The binder covers a loop-rich surface of PaaD, a ring-1,2-phenylacetyl-CoA epoxidase subunit from Thermoactinomycetaceae, flanked by strands and a helix. Nothing here has been assayed: all structures and effects on binding are a model's predictions.

Target sequence: MTQTHNGKPEQERFYQILDEVKDPEIPVISIVEMGMVHQITVEGEMIWVQVMPTFLGCPALEMIGNSIRERMLEESDLEEVFVEFIRDPLWSSERITPIGREKLAGFGLATPSMDRLGQVECPYCQLSGTSLVNLFGSTACRSIYYCRSCKEPFEAMKPI

Starting minibinder, 64 residues: QFFFDSPQEEADAIAAARRRNFERNGGLREKYRGYYSESELRDFLRRNGYPADFQRDFADYIFQ

Folding the sequences together gives this model.
């Protein structure tokens, strides 16, 4: 049994476990690196994990929920794990960690800039002359953009 | 859209872009087939109001 001021080692340990839960559609990045974990609440032998989805209604969310439950039960003394997908606060790309942004870029997936209008840079030439072509890419959580300089479509995370 | 000469050219480009990225996402079929039946996935997409072209392209890729 681990004890600290306000349970901080316990919180850190649970975040380490969650860092092993990968996005099933972007397997190089964890839900922690994507900035999806809002809050972890421990009550006795039960834990409540609040997750901010990058896109509500995404079919991958149920897979993520099952992975969280499975991993937590496997690596802890908990009796039950509750996963809640929340709409408030809303996820935004600002929550993606620096390591997460590196992993997304290496995967070939652009991310929206700090601009809330969904502006993205082309992952190939790094120029900002790009435009949204379709809100839905190969998966629900991605969109298709077009780079005017490269004259090629590319995928990006949804602008929100 | 000012990037394509016609609606058909745009539709073809979108379908091609989706197809390329499906193949690049190794294991995507196996992951979704391991969790959803075909009817479950199509029902999920319909209930959540996804555009018809996405519903077709995604579910067909997973289950064709």

Each step mutates the parent, the best design so far. Residues belong to the binder unless marked as the target's.

## Step 1: Position 31

K31→E is expected to hurt binding badly. In the parent, this helix 2 lysine rests against target P24 and hydrogen-bonds to its backbone; the mutant cannot be placed reliably on the target. Glutamate cannot donate that bond, and its charge may be repelled by neighbouring target E25.

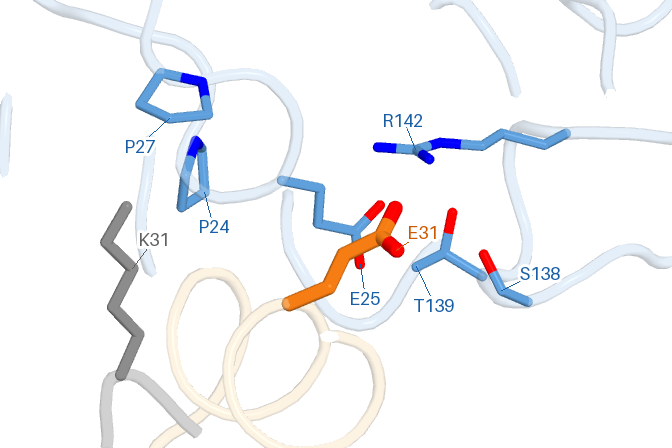
K31→E overlaid on the parent's pose near target P24 and E25, with the old side chain gray, the new one orange and target residues blue. These views use one predicted model apiece and draw its polar contacts as dashes; the discussion ignores those that don't recur across predictions.

## Step 2: Position 22

F22→Y gives a large predicted loss. The helix 1 phenylalanine lies against target S138, and with tyrosine no convincing complex forms. Only a hydroxyl is added, suggesting that this spot tolerates extra length or polarity poorly.

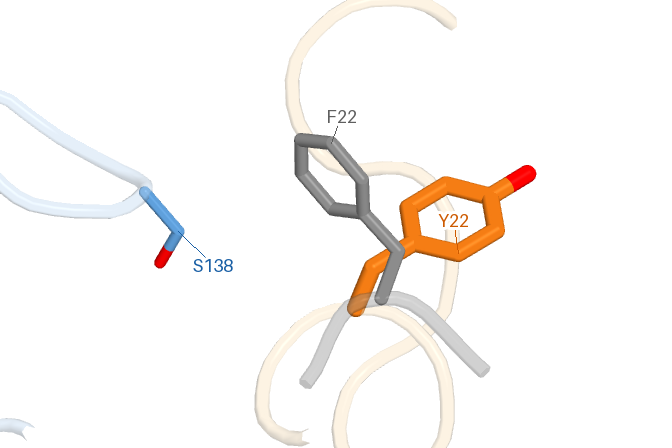
F22→Y beside target S138.

## Step 3: Position 32

Y32→L is predicted to diminish binding sharply. From helix 2, the tyrosine contacts target E25, P59, A60 and M63, hydrogen-bonding to E25 and the A60 backbone. Leucine offers neither the flat ring nor the hydroxyl, which probably explains why the mutant finds no clear binding mode.

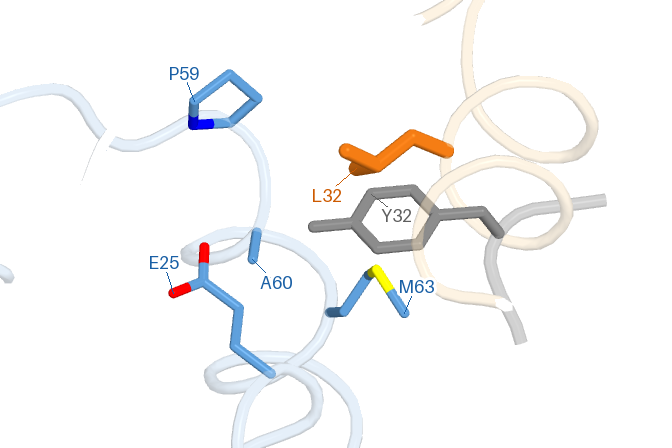
Y32→L among target E25, P59, A60 and M63.

## Step 4: Positions 17, 21 and 26

A17→F/N21→Q/G26→P is expected to be a stronger binder and becomes the parent. On helix 1, alanine reaches only target P153, whereas phenylalanine spreads across target I144, P153, F154 and E155. Glutamine, one methylene longer than asparagine, keeps the contact with target E155, adds a hydrogen bond to it and reaches target S138.

Loop position 26 makes no lasting contact before or after, although proline may stiffen the turn. Elsewhere, F3 lets go of target S131 and R148. Fuller packing along helix 1 is a plausible cause, but no single mutation can be credited.

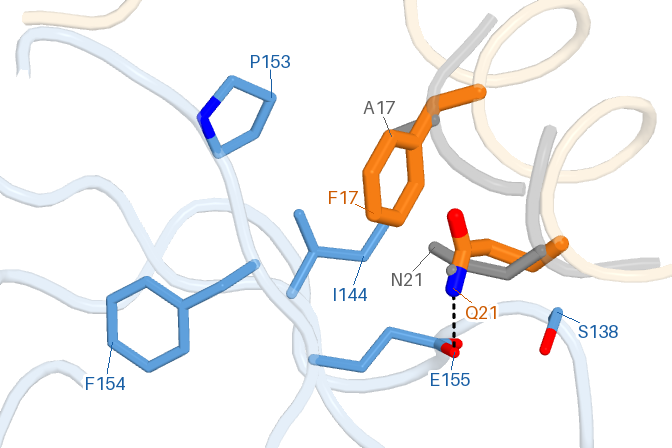
A17→F/N21→Q with target S138, I144, P153, F154 and E155.

## Step 5: Positions 21, 54 and 58

Q21→R/F54→M/F58→E brings a steep predicted loss, leaving no dependable pose. In the parent, Q21 hydrogen-bonds to target E155; on helix 4, F54 covers target F136, T139 and A140, and F58 meets target T139. Removing both rings may undo that packing, though the longer arginine could also be responsible.

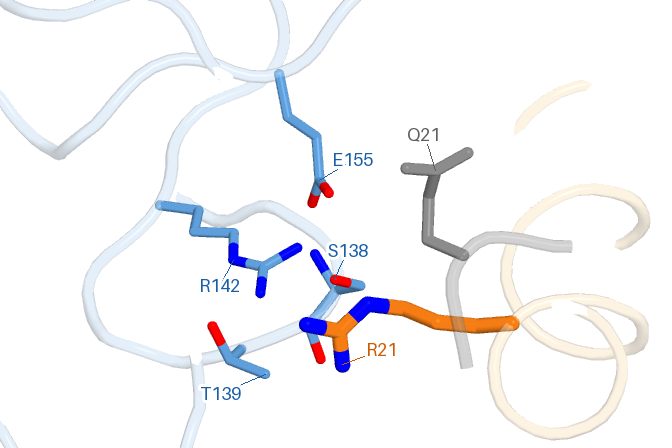
Q21→R overlaid on the parent's pose near target S138, T139, R142 and E155.

## Step 6: Position 35

Y35→H leaves predicted binding about the same and is not kept. The helix 2 tyrosine lies along target E62, M63 and N66. The smaller histidine gives up target N66 but hydrogen-bonds to target E62, apparently an even trade.

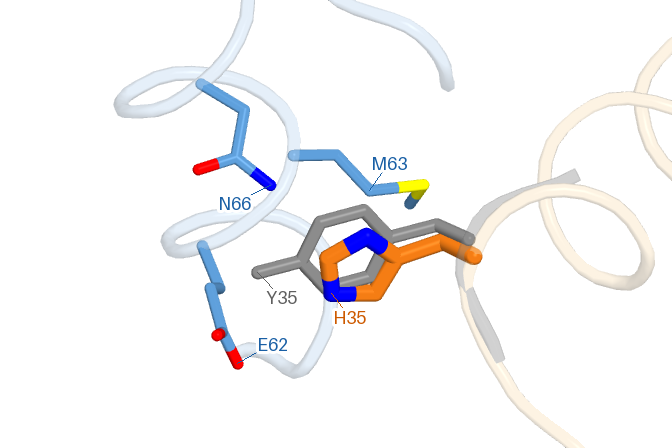
Y35→H against target E62, M63 and N66.

## Step 7: Position 10

E10→Q is expected to help and is carried forward. Neither side chain at this helix 1 position holds a contact with the target, but Y35 gains a hydrogen bond to target N66. Removing a negative charge may act indirectly; the local contacts do not explain the gain.

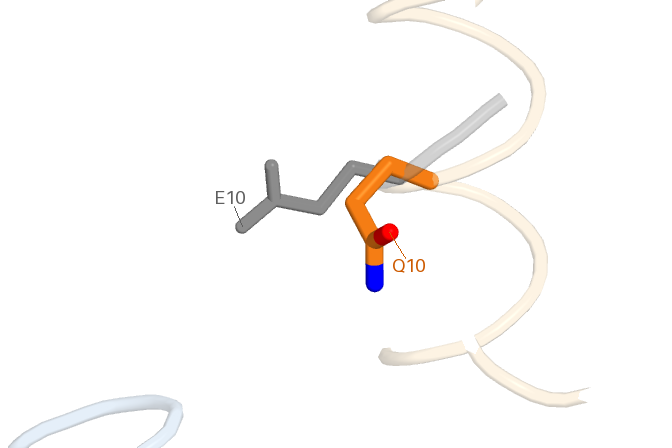
E10→Q, with no target residue near enough to show.

## Step 8: Position 43

D43→E is predicted to be roughly neutral, so the parent stays. Neither residue engages the target from this helix 3 site, and the mutation preserves the charge, consistent with the lack of effect.

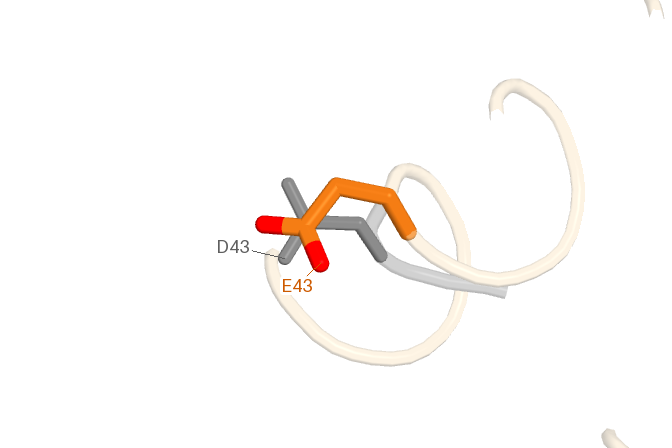
D43→E, with no target residue within drawing range.

## Step 9: Positions 18, 32 and 50

R18→L/Y32→H/Y50→F is expected to be a much weaker binder, and its placement is uncertain. Three hydrogen-bonding residues change at once: R18 bonds to the backbone of target F136 and G137, Y32 to target E25 and A60, and loop residue Y50 to the backbone of target G57. Leucine and phenylalanine side chains cannot make such bonds, and histidine is shorter than tyrosine, so any of the three could contribute.

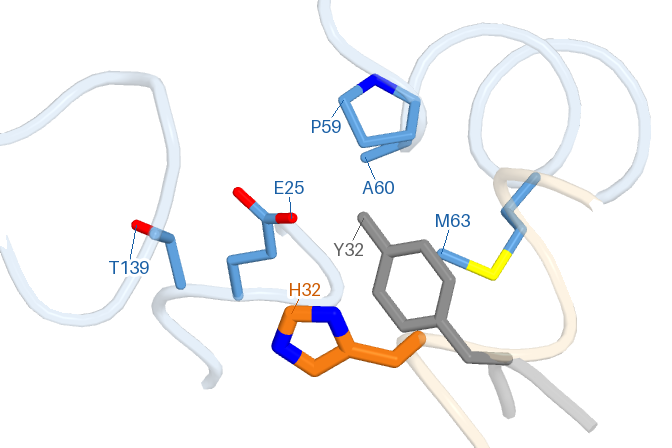
Y32→H superposed on the parent's pose among target E25, P59, A60 and M63.

## Step 10: Positions 21, 31 and 35

Q21→E/K31→Q/Y35→H is predicted to diminish binding greatly. In the parent, Q21 touches target S138 and E155, K31 touches target P24, and Y35 hydrogen-bonds to target N66; the mutant has no well-defined interface. Histidine alone is tolerated on an earlier parent in step 6. Suspicion therefore falls on placing an acid beside target E155, removing a positive charge near target E25, or both.

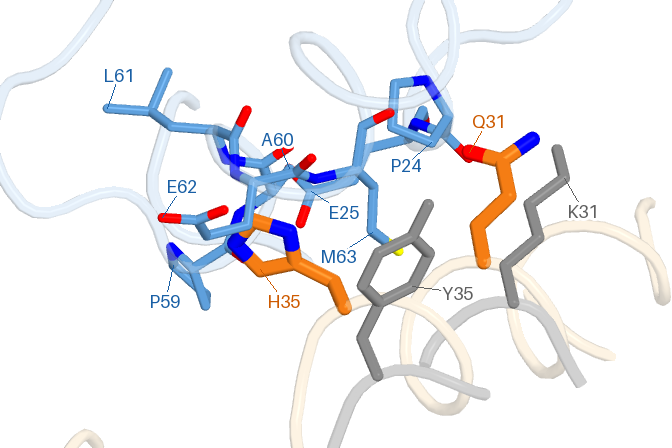
K31→Q/Y35→H overlaid on the parent's pose near target P24, E25, E62 and M63.

## Step 11: Positions 3, 45 and 50

F3→T/L45→Q/Y50→F is expected to hurt severely, and no trustworthy complex emerges. In the parent, loop residue F3 sits on target V133 and Y146, and L45 of helix 3 grazes target P59. Y50 nestles against target F55, F136 and A140 while bonding to the target G57 backbone. Its hydroxyl is removed as in step 9, but again the effect is not isolated: the two polar substitutions could weaken packing or the binder's fold.

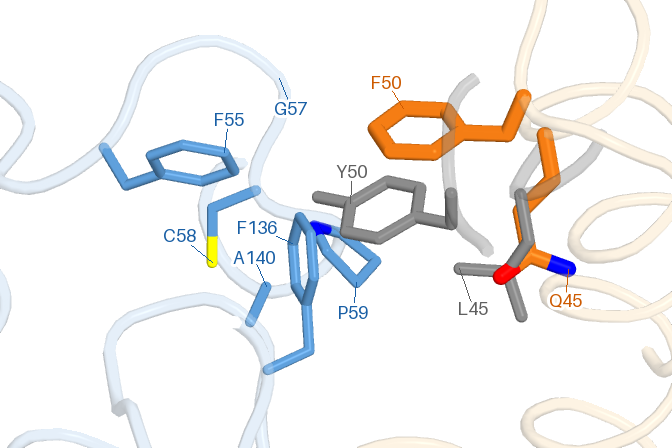
L45→Q/Y50→F superposed on the parent's pose near target F55, G57, P59 and F136.

## Step 12: Position 14

I14→F produces a large predicted loss. The helix 1 isoleucine only brushes target N134 and I144, while phenylalanine settles against target V133 and I144. However, F2 loses target Y146 and P153, and Y35 loses its packing against target N66. The bulkier ring may improve its own fit by shifting the rest of the binder.

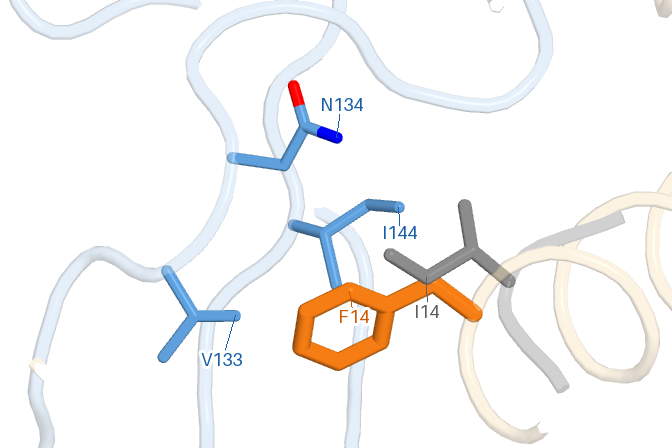
I14→F beside target V133, N134 and I144.

## Step 13: Positions 20, 31 and 53

R20→K/K31→R/D53→E makes little predicted difference and is not adopted. Arginine at 31 exchanges target P24 for a salt bridge with target E25 and contact with target P59 and M63. Positions 20 and 53 lose their faint contacts with target P153 and N134, respectively. Among other shifts, Y36 gains a bond to the target G57 backbone, while N25 loses one to the target E25 backbone. These changes seem to cancel.

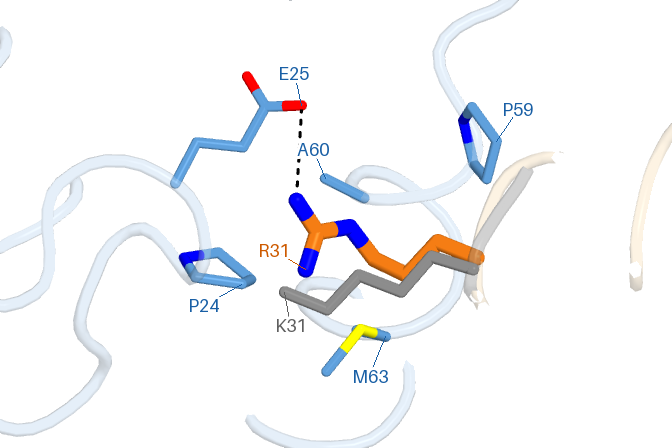
K31→R near target P24, E25, P59 and M63, with the parent overlaid on the mutant's pose.

## Step 14: Positions 17, 32 and 44

F17→W/Y32→K/F44→Y is expected to be a far weaker binder, with no settled position on the target. In the parent, F17 covers the target strands around P153, Y32 bridges target E25 and A60, and F44 of helix 3 lies over target G57, C58 and P59. Given step 3, losing Y32 may be enough, although the two enlarged side chains could also crowd their sites.

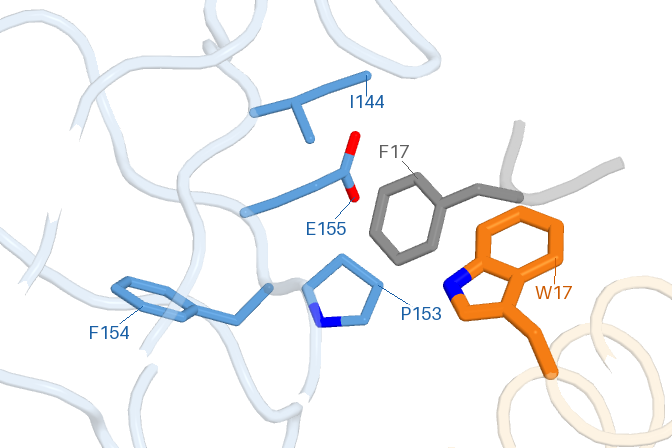
F17→W overlaid on the parent's pose at target I144, P153, F154 and E155.

## Step 15: Position 22

F22→L is predicted to boost binding and joins the parent. Leucine touches target S138 just as phenylalanine does, so the contacts alone give no reason. Together with the tyrosine in step 2, the result suggests that a compact nonpolar side chain fits best against this loop.

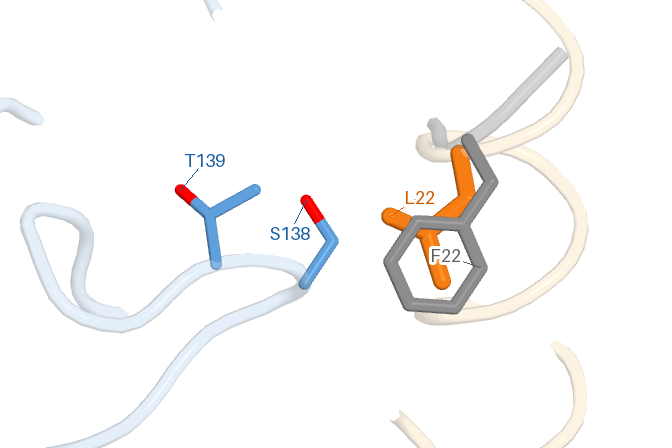
F22→L beside target S138 and T139.

## Step 16: Position 18

R18→I leads to a heavy predicted loss. From helix 1, arginine hydrogen-bonds to target N134 and the backbone of target F136 and G137, while lying along target G137 and S138. Short, nonpolar isoleucine can replace none of those bonds, probably the reason the mutant cannot be positioned with confidence.

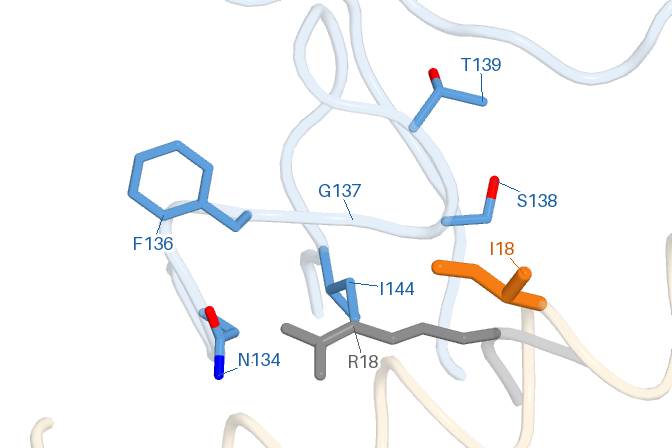
R18→I superposed on the parent's pose near target N134, F136, G137 and S138.

## The resulting design

The best design carries E10→Q/A17→F/N21→Q/F22→L/G26→P and is expected to be a much stronger binder than the starting one.

Final sequence: QFFFDSPQEQADAIAAFRRRQLERNPGLREKYRGYYSESELRDFLRRNGYPADFQRDFADYIFQ

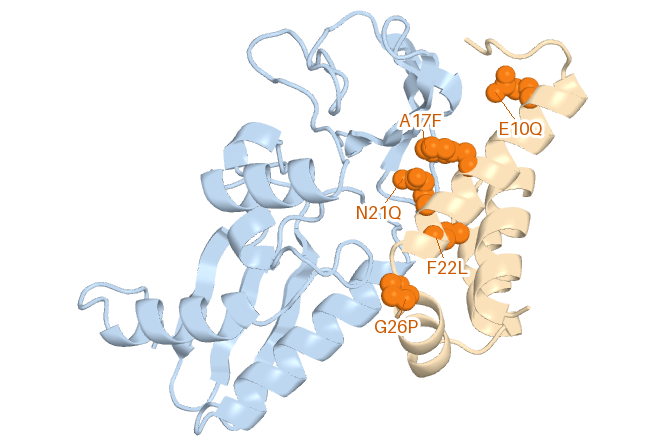
The final complex, with the target pale blue, the binder pale orange and side chains that differ from the start as orange spheres.

## What this target wants

The predictions favor three anchors that hydrogen-bond to the target's backbone: arginine at 18 for target F136 and G137, tyrosine at 32 for target A60 (and the E25 side chain), and lysine at 31 for target P24. Arginine also appears acceptable at 31, suggesting that positive charge matters there.

Along helix 1, they favor phenylalanine at 17 together with glutamine at 21, introduced alongside proline at loop position 26, as well as leucine at 22 and neutral glutamine at 10. Aromatic Y36, F44, Y50 and F54 cover the target around G57–P59 and F136–A140, though their individual contributions are untested. Position 35 accepts tyrosine or histidine, at least in one background.

The predictions argue against an acid at 31, leucine at 32, isoleucine at 18, and added bulk at 14 or 22, even where the larger side chain makes more contact locally.